Nanobody variants against a GntR family transcriptional regulator

The nanobody covered a patch of loops and strands on a GntR family transcriptional regulator from Streptosporangiaceae, possibly a single domain of that protein. This surface mixed positively charged arginines with aromatic side chains. All structures were modeled, and every statement about binding is a prediction drawn from the modeled interface, not a measurement.

Target sequence: MGTPLIPRRTPLYQEIANGIIEEIRRGAIKVNRRIPSEKTLMQRYGVSKLTARHAVAFLRERGWVFTVPYRGTYVNQPEKWPEENRGS

Starting nanobody: DVQLVESGGGLVQPGGSLRLSCAYSGSTSGIDVVDWYRQAPGKERELVAGIIFGPEGYADSTNYADSVKGRFTISRDSAKNTVYLQMNSLKPEDTAVYYCNAAASVGDEEYEYWGQGTQVTVSS

In silico complex, binder last:
Amino acid sequence: MGTPLIPRRTPLYQEIANGIIEEIRRGAIKVNRRIPSEKTLMQRYGVSKLTARHAVAFLRERGWVFTVPYRGTYVNQPEKWPEENRGS
Amino acid sequence: DVQLVESGGGLVQPGGSLRLSCAYSGSTSGIDVVDWYRQAPGKERELVAGIIFGPEGYADSTNYADSVKGRFTISRDSAKNTVYLQMNSLKPEDTAVYYCNAAASVGDEEYEYWGQGTQVTVSS
């Protein structure tokens, strides 16, 4: 395992997720409110549906959001957020 | 336009119960989320419980702050355009003004409404 020759870049799906996380942290998207749809994320970032889904999955796996069938994906309560990002 | 009116607050002993009501009226067809917030003296307003209305034929989705889980229950009666917060096993730290908050989402746009608040006091 050697040092990479070129500095690592943040994966595109993670850049999308980080942008949404920042909106959540600053209160632009409040608890129990919808994040942008996968279609909107595709349009906004010029990415495939798979990339947009990966960003949403990243958020869900880390407790930032939850999905309600036929309604969308919603910001989770702060107690579910990763501790280092809560209440910044 | 939407109006929210809270009721059911009051003075209660520790261990007691209250049921808060949030009646919503006006242009209500777009409402899909109702939350209860509370604000104690000297503290910031905090989310207590939320209910996301299921589409016709589907169950609602509910969530709770850890501090109230197991003691508080949020529910709705769609025929009465009312969301309830049943508060059991009340503690002095539950003392606060409780606010109803509603959101209506149309595509990616959101509209938010607040009630006037109702005081809950749990005397120790």

Residues are numbered sequentially along each chain, without an antibody numbering scheme. At the start, the binder's CDR1 reached target N32, R33 and Y74, CDR2 lay against target F66, Y70, R71 and Y74, and CDR3 met target R33, R34 and T40. The framework touched target V31, N32, Q77 and E79. All mutations were in the binder. Each variant was built on and compared with the current lead, initially the starting nanobody.

Variant 1. G50Q/I52Y changed CDR2, where G50 grazed target N32 and I52 packed against target F66 and Y74. The pair was computed to be strongly unfavorable. No reliable pose emerged. Both replacements were larger and may have crowded the interface, though their effects could not be separated.

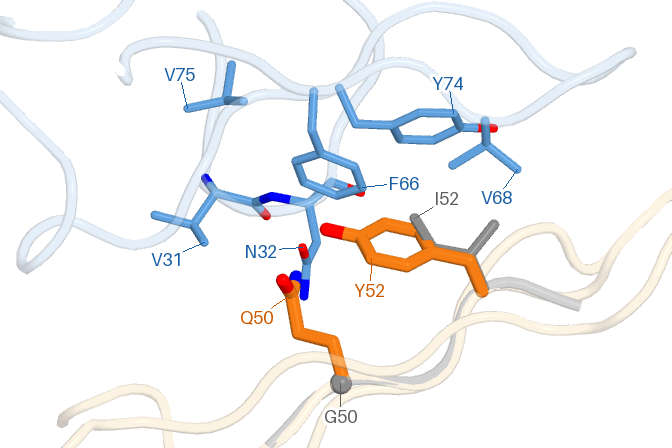
Binder G50Q/I52Y near target N32, F66 and Y74, with old side chains in gray, new ones in orange and target residues in blue. Each close-up shows one of several predicted models, with close polar atoms joined by dashes; the text follows the consensus of the predictions, so the two can differ.

Variant 2. P55G/N101S replaced a CDR2 proline that brushed target P69, Y70 and R71, and a CDR3 asparagine hydrogen-bonded to target R33. Predicted affinity was essentially unchanged, and the current lead stayed. G55 only skimmed R71, while S101 kept the bond to R33. The proline's light contacts apparently mattered little, and a hydroxyl could stand in for the amide.

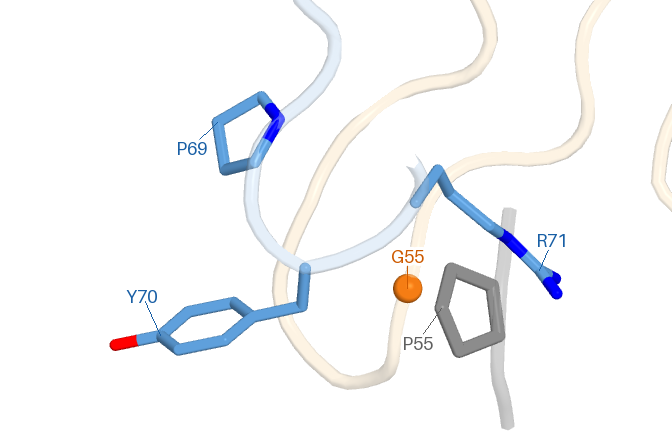
Binder P55G beside target P69, Y70 and R71.

Variant 3. In F53G/E112N, the CDR2 phenylalanine had a backbone hydrogen bond to target R71, and the CDR3 glutamate formed a salt bridge with target R33. These mutations were expected to reduce affinity. G53 kept the backbone bond, whereas N112 offered R33 only a neutral hydrogen bond. The lost charge, a more flexible CDR2, or both could have been responsible.

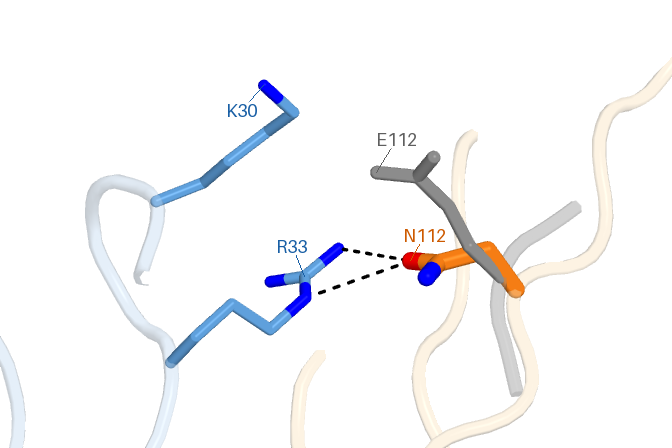
Binder E112N with target K30 and R33.

Variant 4. G107K put a lysine in CDR3 where glycine made a backbone hydrogen bond to target R34. The change was computed to be neutral and was not kept. K107 had no lasting contact with the target, suggesting that this bond was dispensable.

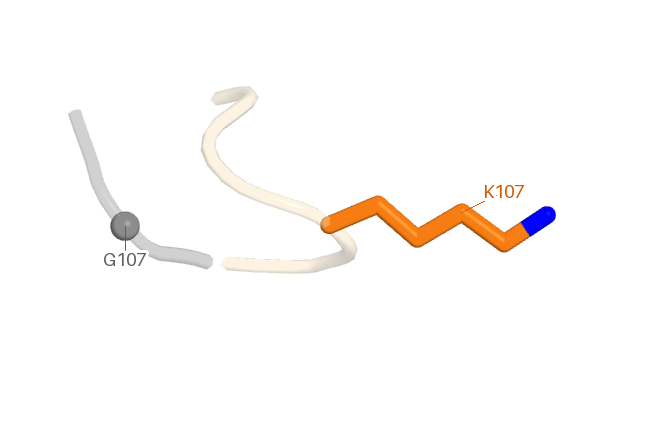
Binder G107K, with no target residue near enough to draw.

Variant 5. D35L replaced the CDR1 aspartate that hydrogen-bonded to target N32 and formed a salt bridge with target R33. A large reduction in affinity was expected. The complex could not be modeled with confidence. Leucine is similar in size but can make neither interaction, so it probably left these polar target groups poorly satisfied.

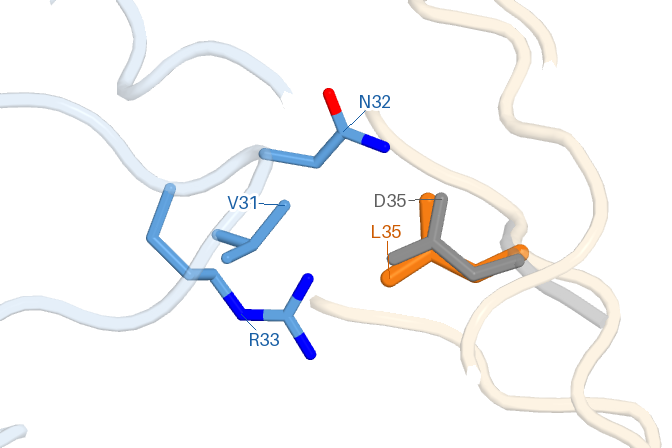
Binder D35L next to target V31, N32 and R33.

Variant 6. A102W enlarged a CDR3 residue that had no steady contact with the target. It was computed to be unfavorable. The tryptophan found no partner on the target either, so the contacts did not explain the result.

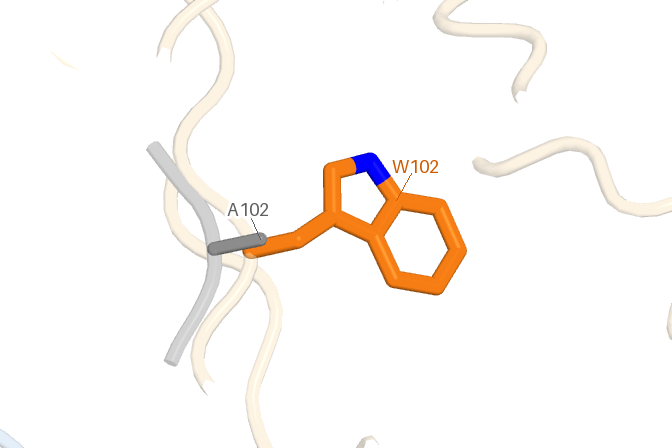
Binder A102W, with no target residue within drawing range.

Variant 7. E110D/E112D shortened two CDR3 glutamates, both salt-bridged to target R33, with E110 also packed against it. The pair was expected to enhance affinity and became the current lead. D112 retained its salt bridge, while D110 left R33 and lightly touched target R34. Shorter acids keep their charge with less flexibility to lose on binding, which may have helped, but neither mutation was tried alone.

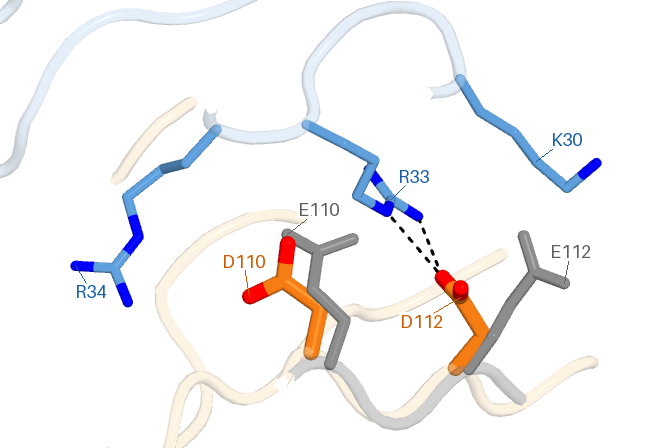
Binder E110D/E112D near target K30, R33 and R34.

Variant 8. A103V added bulk to a CDR3 alanine resting against target R33. Computed affinity hardly moved, and alanine was retained. Valine packed against the same arginine, so there seemed to be room for a small branched side chain but no reward for it.

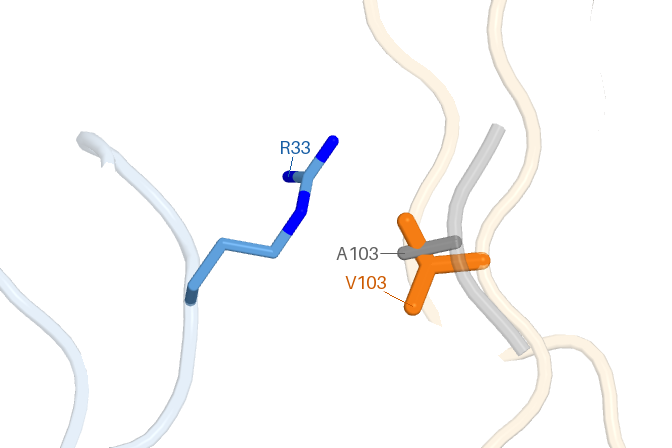
Binder A103V against target R33.

Variant 9. D32T altered a CDR1 aspartate that had hydrogen-bonded to target Y74 at the start but packed against target R71 in the current lead. The mutation was computed to be favorable and was carried forward. T32 also lay against R71, and CDR2 gained packing, with binder P55 on target R71 and binder Y58 on target P69. A neutral, branched side chain may have suited the arginine's hydrocarbon stem and let the neighboring loop settle closer.

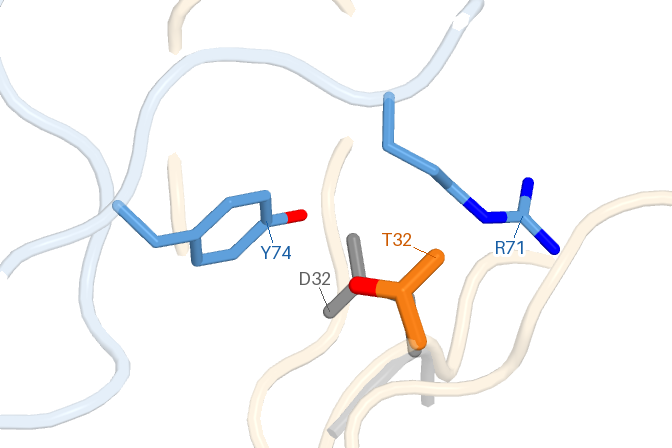
Binder D32T with target R71 and Y74.

Variant 10. I52M exchanged the CDR2 isoleucine, then packed against target N32, F66 and Y74, for methionine. This was expected to reduce affinity sharply. The model gave no dependable binding pose. Since methionine is also hydrophobic, the site probably required isoleucine's compact, branched shape, a reading consistent with the tyrosine in variant 1.

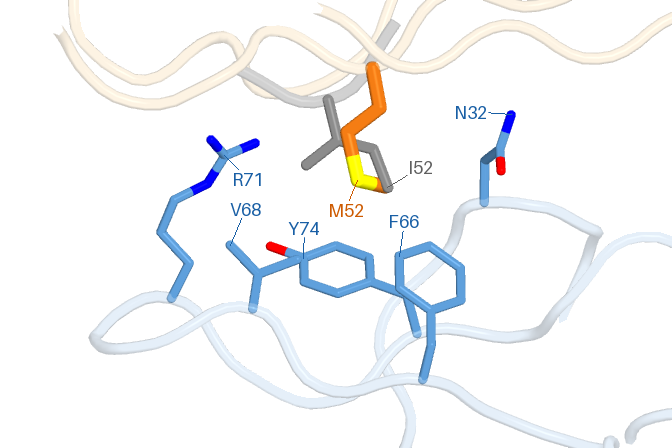
Binder I52M among target N32, F66, V68, R71 and Y74.

Variant 11. P55L replaced the CDR2 proline, which by now packed against target Y70 and R71. Leucine was expected to enhance affinity, and this variant became the current lead. It had the same partners, but may have covered the tyrosine ring and arginine stem more fully.

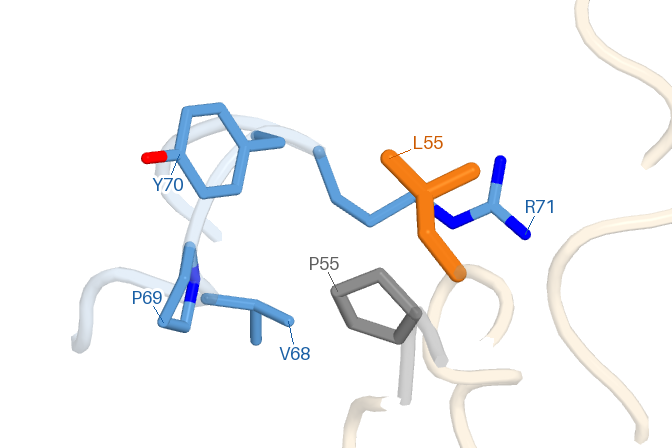
Binder P55L alongside target V68, P69, Y70 and R71.

Variant 12. G30S/L55V combined a mutation at a CDR1 glycine lacking steady target contact with a shortening of the leucine on target Y70 and R71. The combination was computed to be favorable, and both mutations entered the current lead. S30 remained off the target and V55 kept the packing, while binder D66 lost a backbone hydrogen bond to target E79. The contacts did not account for the gain, although either mutation could have stiffened its loop.

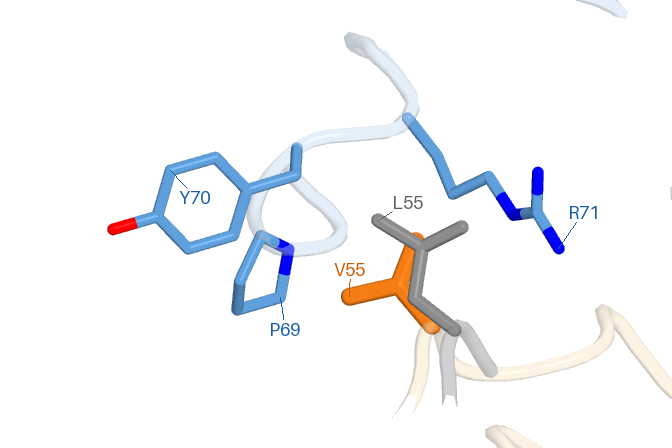
Binder L55V beside target P69, Y70 and R71.

Variant 13. T32D/V55A restored aspartate in place of the threonine on target R71 and trimmed the valine on target Y70 and R71. Together they were computed to be highly unfavorable. D32 formed a salt bridge with target R34, and A55 only grazed target P69, Y70 and R71. Binder G54 gained a backbone hydrogen bond to R71, and binder S105 bonded to R34 as binder G107 let go. The new polar contacts apparently could not make up for the lost packing. Variant 9 suggested that reverting position 32 contributed, but the share due to alanine was unknown.

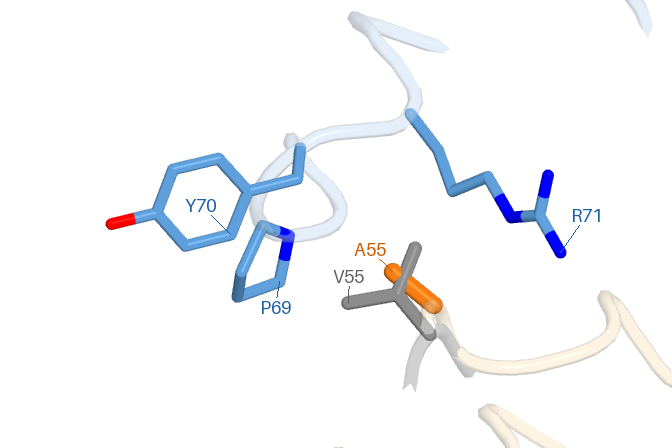
Binder V55A near target P69, Y70 and R71.

Variant 14. E109Q removed the charge from a CDR3 glutamate that made only glancing contact with target R34. No appreciable change in affinity was expected, and the current lead stood. Q109 made a backbone hydrogen bond to R34. The original charge seemed to have added little.

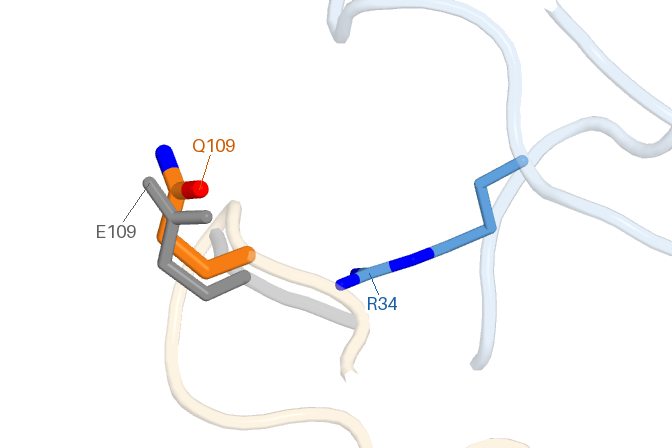
Binder E109Q with target R34.

Variant 15. G54Q added a side chain to a CDR2 glycine that lightly touched target R71. The mutation was expected to reduce affinity. Q54 hydrogen-bonded to the backbone of target P69, but binder V55 lost its packing on target R71 and binder Y58 its packing on P69. The glutamine probably shifted the loop, costing more than its bond returned.

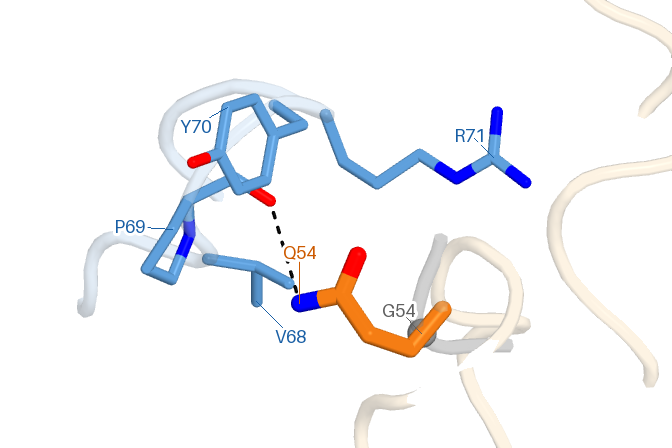
Binder G54Q near target V68, P69, Y70 and R71.

Variant 16. E109L placed a hydrophobic residue at the glutamate that skimmed target R34. The computed effect was negligible, so glutamate stayed. Like glutamine, leucine made a backbone hydrogen bond to R34, suggesting that side-chain identity mattered little here.

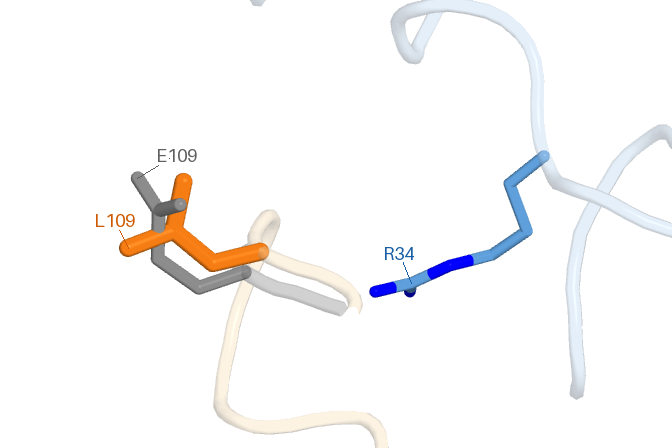
Binder E109L next to target R34.

Variant 17. D35T/G54A replaced the aspartate bonded to target N32 and R33, along with the glycine grazing target R71. Affinity was expected to be greatly reduced. T35 made no lasting target contact, A54 still brushed R71, and binder I52 traded packing on target V68 for target N32. Losing the aspartate was a likely cause, given variant 5, although variant 15 suggested that replacing G54 could also carry a cost.

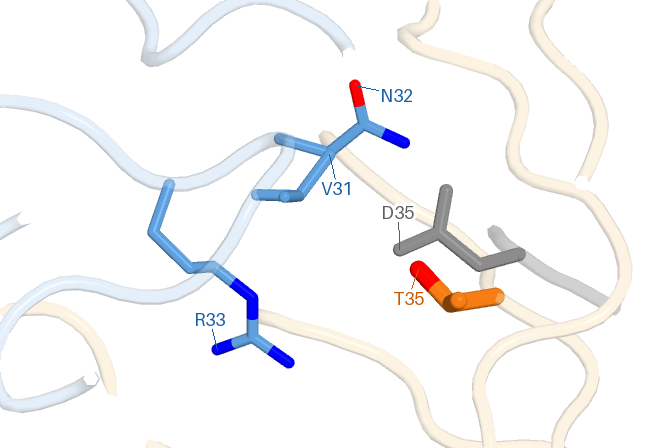
Binder D35T with target V31, N32 and R33.

Variant 18. D35Y/A103D substituted tyrosine for the aspartate that engaged target N32 and R33, and aspartate for the alanine packed on R33. The variant was computed to be very unfavorable. It yielded no trustworthy pose. An acid at position 103 apparently could not replace the one at 35, although tyrosine's bulk or the new charge may have done harm of its own.

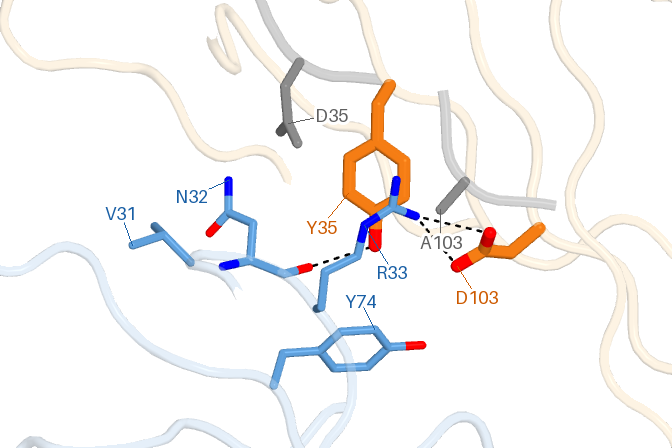
Binder D35Y/A103D near target V31, N32, R33 and Y74.

The best design overall was variant 12, carrying G30S/D32T/P55V/E110D/E112D relative to the start. It was expected to have greatly enhanced affinity over the starting nanobody, and its interface was modeled with confidence.

Final nanobody: DVQLVESGGGLVQPGGSLRLSCAYSGSTSSITVVDWYRQAPGKERELVAGIIFGVEGYADSTNYADSVKGRFTISRDSAKNTVYLQMNSLKPEDTAVYYCNAAASVGDEDYDYWGQGTQVTVSS

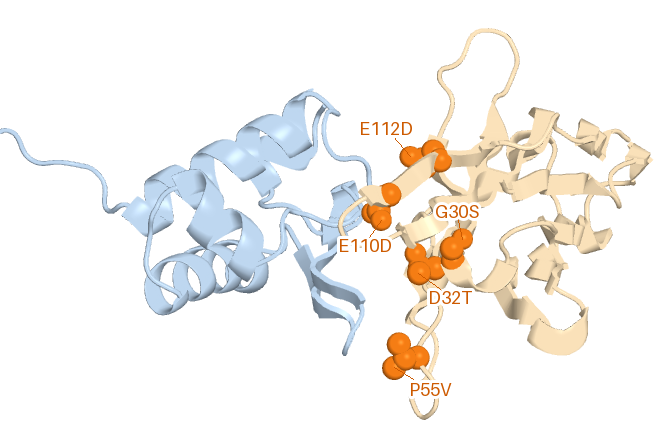
The final complex, with the target in pale blue, the binder in pale orange and side chains that differ from the start as orange spheres.

The predictions favored a binder that met the target's N32, R33 and R34 loop with well-placed, short acids. Binder D35 bonded to target N32 and R33, and every variant lacking it fared far worse. Aspartates at binder 110 and 112 were favored as a pair, and in the final model they formed salt bridges with target R34 and R33, respectively. A small polar residue at binder 101 and a small nonpolar one at 103 completed the contacts around R33.

On the neighboring surface, the predictions favored close, shape-matched packing. This meant binder I52 on target F66, V68 and Y74, threonine at binder 32 on target R71, and valine or leucine at binder 55 on target Y70 and R71. Glycine at binder 54 appeared to let V55 and Y58 lie against the target. Binder framework residues L47, N63 and Y64 contacted target V31, N32 and Q77, but were never varied.

Binder positions 107 and 109 tolerated the substitutions tried without predicted gain. The models argued against removing the acid at 35, putting a longer or bulkier side chain at 52, placing tryptophan at 102, and giving up CDR2 packing for extra polar contacts.